Q: Which surface of the target does this binder cover?

A: The target is a bacterial nucleotidyltransferase. The 92-residue minibinder pairs with an exposed strand bearing arginine and aspartate side chains, and covers an adjoining loop with two tryptophans. All structures and outcomes here come from computer prediction, not from an assay.

Q: Here is the target: MSDAPRLRPLGQPRAVTVRTDENGEPKHVRLPGKPARTVEAVLERWRIDDEWWRQPISREYRVVVLDDGRNVTLYHDLLEGNWYAQRG

And the starting binder, our first parent sequence: SPDEYREKFKRAFRELVREVKRLGRDFSEEELVDFAEEFFRDYFARHLPGVRVDVDEERRVIILSYRDGDYRYMQLFRYSSFYEHVEEELRQ

The predicted pose of the binder on its target:
Amino acid sequence: MSDAPRLRPLGQPRAVTVRTDENGEPKHVRLPGKPARTVEAVLERWRIDDEWWRQPISREYRVVVLDDGRNVTLYHDLLEGNWYAQRG
Amino acid sequence: SPDEYREKFKRAFRELVREVKRLGRDFSEEELVDFAEEFFRDYFARHLPGVRVDVDEERRVIILSYRDGDYRYMQLFRYSSFYEHVEEELRQ
């Protein structure tokens, strides 16, 4: 595994619905236009913060494996509270 | 926790500004980034081992990061934002 995870994925993020467990980890994910899927594993976790002296951005990323075998990069915008999926 | 590291990163930044002020040197943007990279590597080696310092010249960012198992926390500073903010702090 690379020591330097992706800083900012290039694809446009799409809003998704995520239900979390009691520890805040994603458990169910519904991508736009798709049925809800169960998260079978969380492969990577990272958080990126921008400069604190600017308009702050704080995002927590997860690479998850869904029950159909797909790997999806999700992030939680910690300031607004919404979840997004990003293209790999 | 990420909040604890964030406060430690803020402390390291204040120490950088103090050292830049003590030196009284005029820095270009790239010179300041090079100085900051060396300063942060030395600082964290002494005070918080495990924090990695990287400079991505293509994206023009400084990255402070740590890893706890499968979790990574990263603080990004864009060159221009960093330079302007250091200049601002020197005038305080």

Binder D3 forms a salt bridge with target R47. Is binding predicted to improve with D to E at position 3?

A: No, it is about the same, so D3 stays. Glutamate makes the same bridge, and its extra length seems to add nothing.

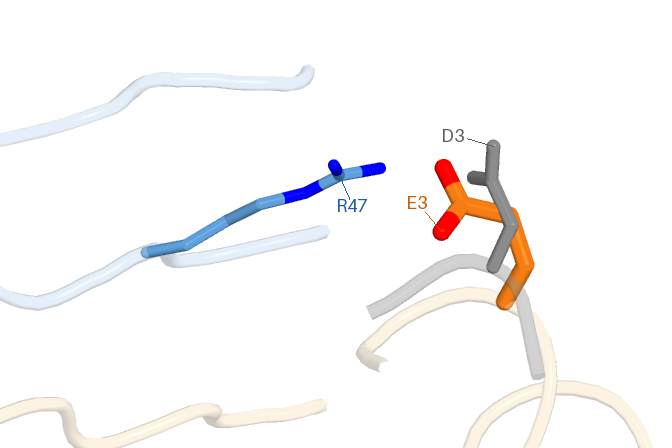
D to E at position 3 beside target R47, with the old side chain gray, the new one orange and target residues blue. Dashes in these pictures mark polar contacts in a single prediction; the discussion ignores those that don't recur across predictions.

Q: Binder R59, in a loop, rests against target L7. Would R to F at position 59 leave predicted binding unaffected?

A: Yes, essentially, and the swap is not kept. The ring touches target L7 and R8 without apparent benefit.

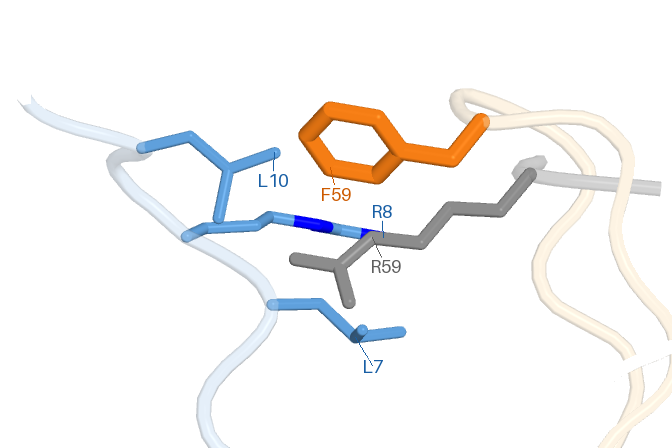
R to F at position 59, near target L7 and R8.

Q: Binder M74 touches target P5, W46 and I48 from the pairing strand. Does M to L at position 74 strengthen, weaken or preserve binding?

A: It preserves it, by this prediction, so M74 stays. Leucine keeps those contacts and the backbone hydrogen bonds, suggesting that either hydrophobic side chain serves.

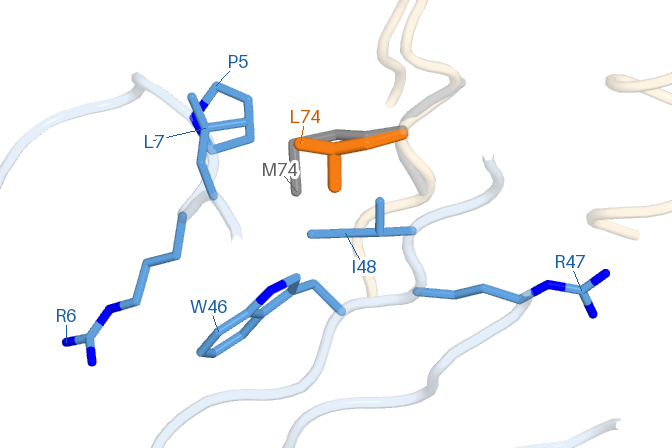
M to L at position 74, near target P5, W46 and I48.

Q: Binder R72 hydrogen-bonds to the backbone of target S2 and D3, and pairs with target R45 and R47. Does R to M at position 72 improve binding?

A: No, predicted binding is about the same, and R72 stays. The bonds to target S2 and D3 go, but the backbone pairing survives and probably matters more.

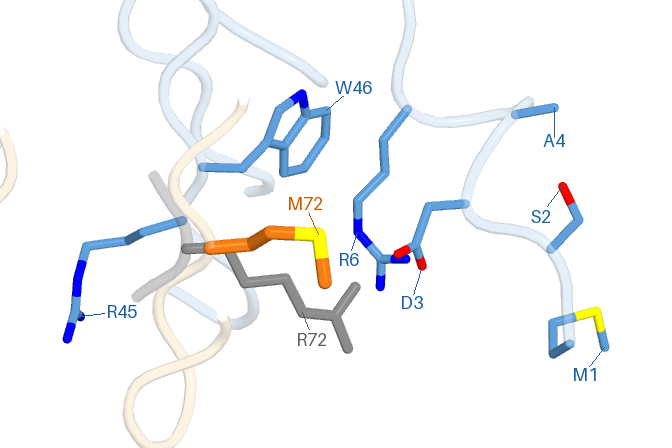
R to M at position 72, near target S2, D3 and R45.

Q: Binder R6, on the first helix, forms a salt bridge with target D49 and lies near target R47. Would R to F at position 6 leave binding unaffected?

A: No, predicted binding rises, and this candidate becomes the parent sequence. Phenylalanine lies against both residues, likely relieving repulsion between the arginines. Binder Y71 also shifts its hydrogen bond from target E60 to R62.

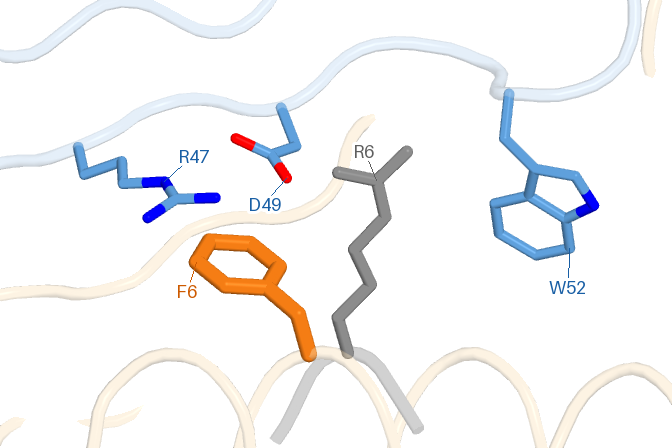
R to F at position 6, near target R47 and D49.

Q: Binder F13 meets target W52 and W53. What is your estimate for F to Y at position 13?

A: Predicted binding is preserved, and F13 stays. Tyrosine touches both tryptophans, and its hydroxyl finds no evident partner on the target.

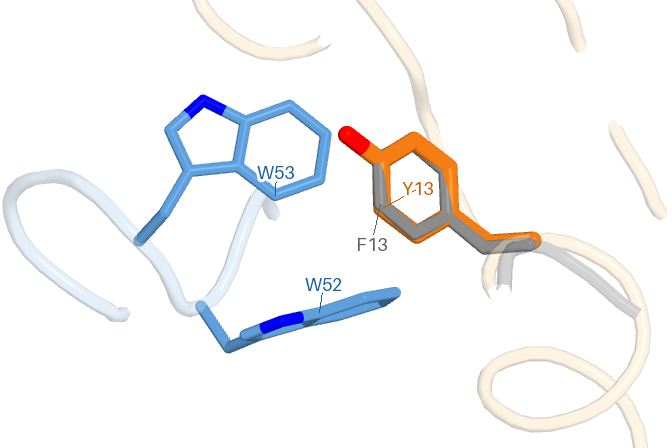
F to Y at position 13, near target W52 and W53.

Q: Binder Q75 hydrogen-bonds to the backbone of target D49 and D50 and touches target W52. Is binding better with Q to A at position 75?

A: Yes, it is predicted to be, and the swap is carried forward. Alanine keeps only the W52 contact, while binder K10 gains a salt bridge to target D49. The smaller side chain may make room for the lysine.

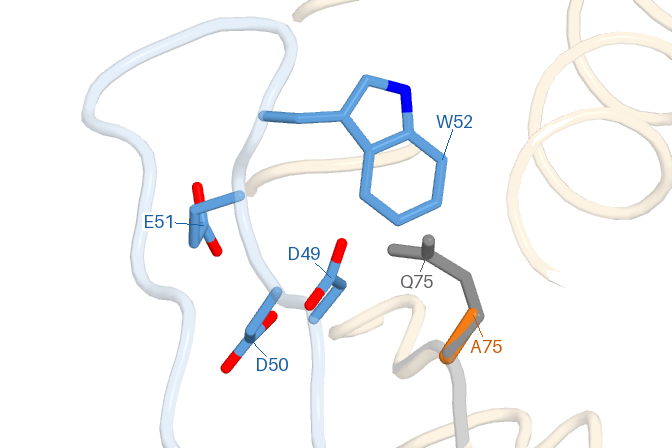
Q to A at position 75, near target D49, D50 and W52.

Q: Binder I63, on the second strand, touches target L7. Is it true that I to Y at position 63 leaves binding unaffected?

A: No, predicted binding drops sharply, so I63 stays. Tyrosine meets target M1 instead, and binder K10 loses its bridge. The ring may be too bulky for this spot.

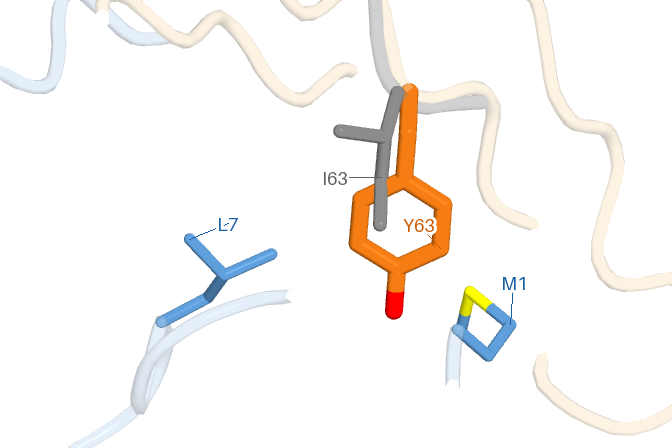
I to Y at position 63, near target M1 and L7.

Q: Binder H85, on the last helix, leans on target W53. Does H to F at position 85 strengthen, weaken or preserve binding?

A: It weakens it, by this prediction, and the candidate is set aside. Phenylalanine still touches W53, so the local contacts don't explain the loss. Farther off, binder F6 leaves target R47 and binder K10 loses its bridge.

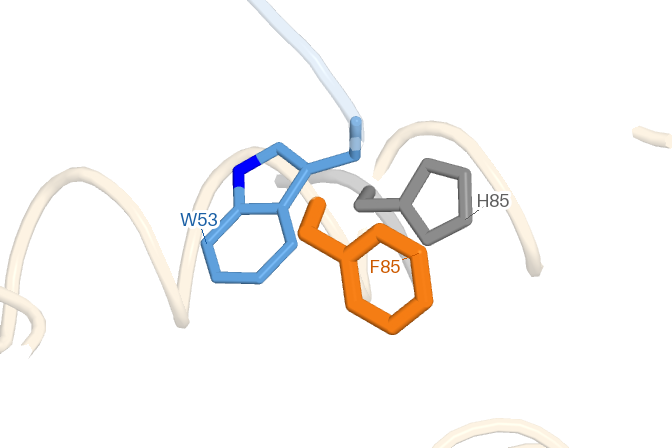
H to F at position 85, beside target W53.

Q: Binder K10 touches target W52 besides bridging to target D49. Is binding better with K to Q at position 10?

A: No, it is predicted to be far worse, so K10 stays. Glutamine still reaches W52 but cannot form the salt bridge, which points to the charge as important.

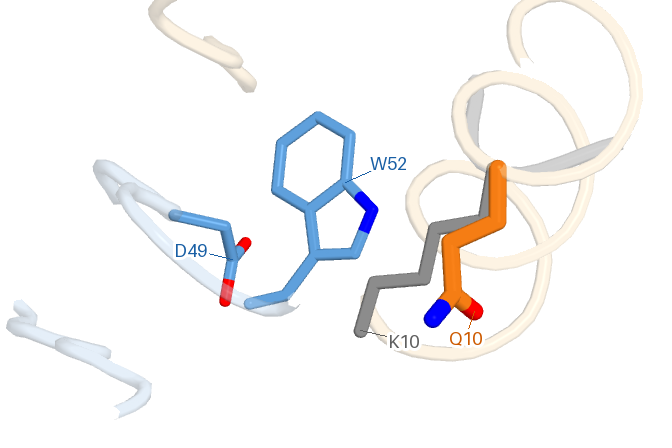
K to Q at position 10, near target D49 and W52.

Q: Binder Y71 lies against target R45, W46, R47 and R62, hydrogen-bonding to the last. Would Y to W at position 71 leave binding unaffected?

A: No, predicted binding rises, giving a new parent sequence. Tryptophan loses the hydrogen bond but keeps those neighbors and adds target E60. Its broader ring probably covers the long, charged side chains more fully.

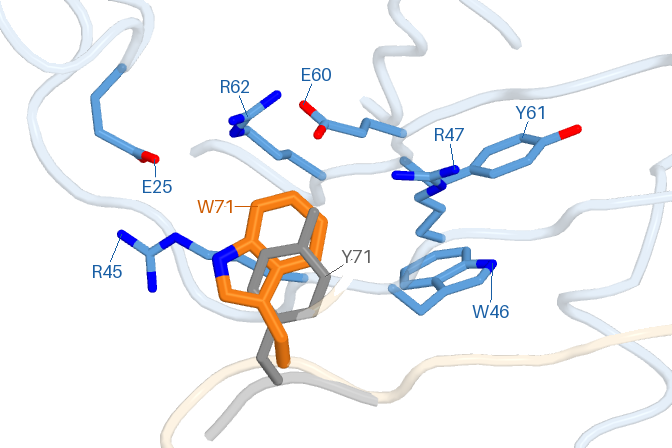
Y to W at position 71, among target R45, W46, R47, E60 and R62.

Q: Binder S81 hydrogen-bonds to target E51 and W53. What do you expect from S to W at position 81?

A: Weaker predicted binding, so S81 stays. Tryptophan touches target E51 and R54 but makes neither bond, and binder F13 loses both target tryptophans. The added bulk may push the loop away.

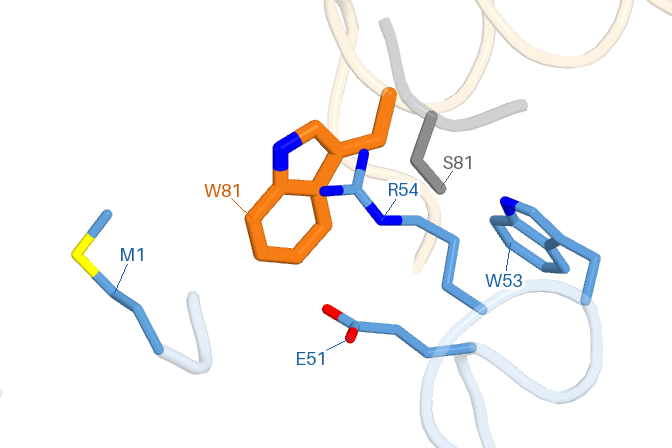
S to W at position 81, near target E51, W53 and R54.

Q: Binder M74 now sits against target W46 and I48. Does M to S at position 74 improve binding?

A: No, predicted binding is worse, and the swap is dropped. Serine keeps the backbone pairing but loses both packing contacts. Since leucine is tolerated, hydrophobic bulk seems to be what counts.

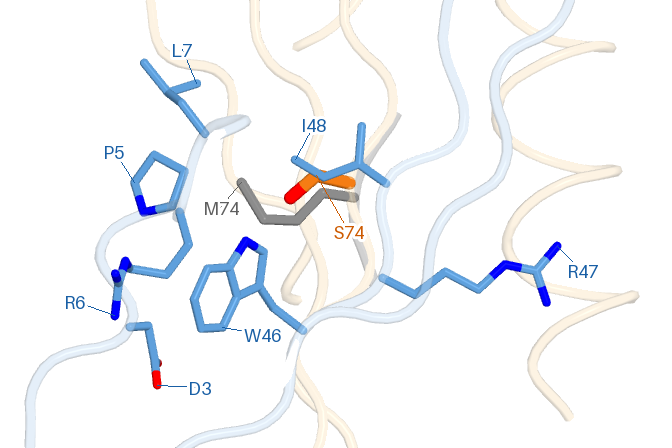
M to S at position 74, near target W46 and I48.

Q: Binder F6 covers target R47 and D49. Would going back, F to R at position 6, leave this parent sequence's binding unaffected?

A: No, predicted binding falls steeply, so F6 stays. Arginine again puts positive charge beside target R47, and binder K10 loses its bridge. That supports the idea of repulsion here.

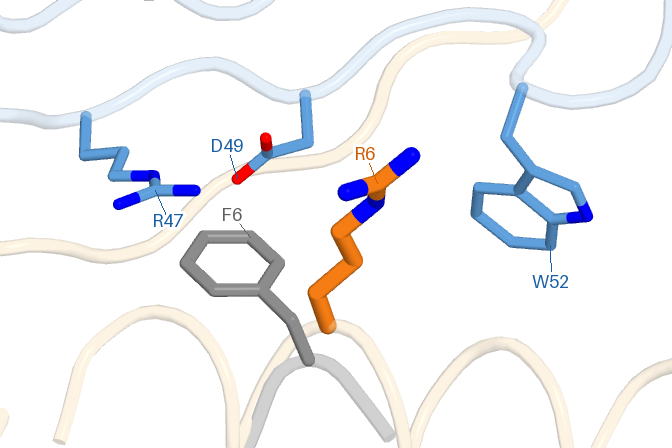
F to R at position 6, near target R47 and D49.

Q: Binder K10 still contacts target D49 and W52. Does K to M at position 10 strengthen, weaken or preserve binding?

A: It weakens it, by this prediction, and K10 stays. Methionine keeps the W52 contact without the salt bridge. Both neutral replacements lose ground, so a long side chain alone appears insufficient.

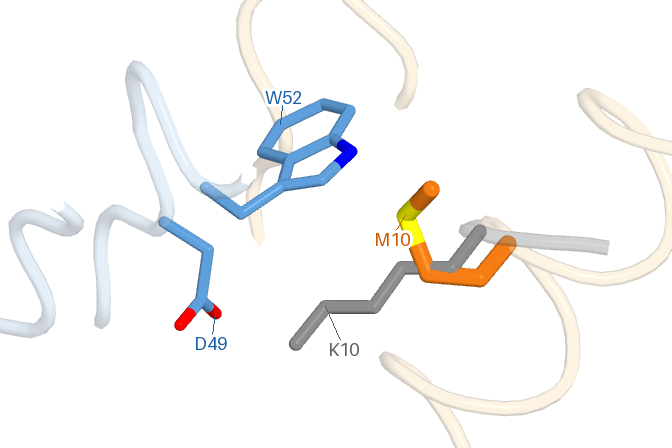
K to M at position 10, near target D49 and W52.

Q: Binder F77 nestles against target W52 and W53. Is binding better with F to M at position 77?

A: No, it is predicted to be worse, so F77 stays. Methionine reaches only W53, suggesting that a flat ring spans the two tryptophans better.

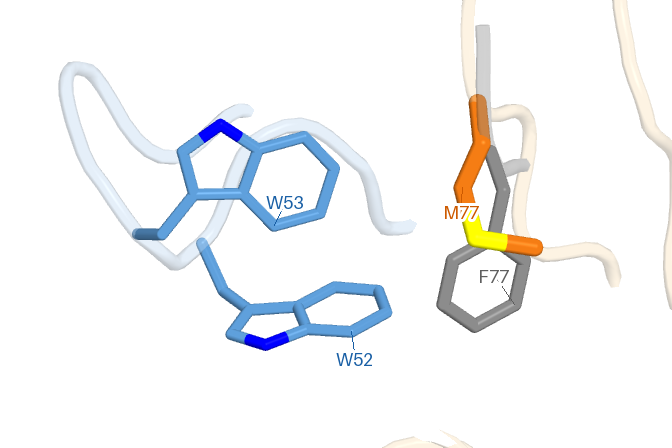
F to M at position 77, near target W52 and W53.

Q: Which candidate is best overall?

A: The one combining R to F at position 6, Q to A at position 75 and Y to W at position 71. It is predicted to bind far better than the start, with a confidently modelled interface.

Its sequence is: SPDEYFEKFKRAFRELVREVKRLGRDFSEEELVDFAEEFFRDYFARHLPGVRVDVDEERRVIILSYRDGDWRYMALFRYSSFYEHVEEELRQ

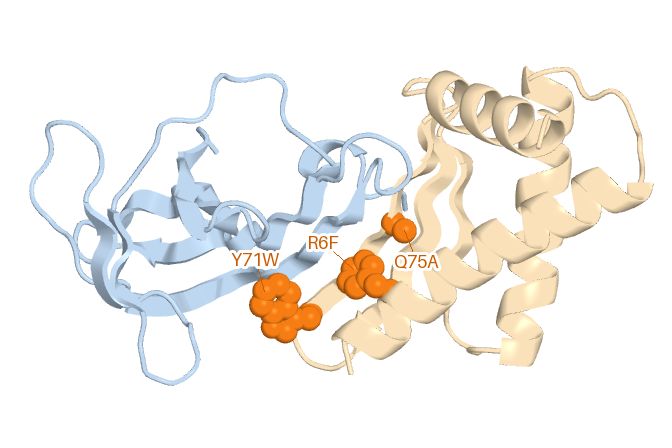
The final complex, with the target pale blue, the binder pale orange and side chains that differ from the start as orange spheres.

Q: What does this target want from a binder?

A: The predictions favor a strand that pairs through binder positions 72 and 74 with the backbone of target R45, R47 and D49. Along that binder strand, they favor a broad aromatic at 71, methionine or leucine at 74 and a small residue at 75. Rings at binder positions 13 and 77 suit target W52 and W53, supported by serine at 81 and histidine at 85. On the binder's first helix, phenylalanine at 6 suits target R47, and lysine at 10 suits target D49.

They disfavor arginine at binder position 6, bulky rings at 63 or 81, serine at 74, methionine at 77, phenylalanine at 85 and a neutral residue at 10. Every candidate with weaker predicted binding loses the bridge from binder K10 to target D49, so it is worth checking even after a distant swap.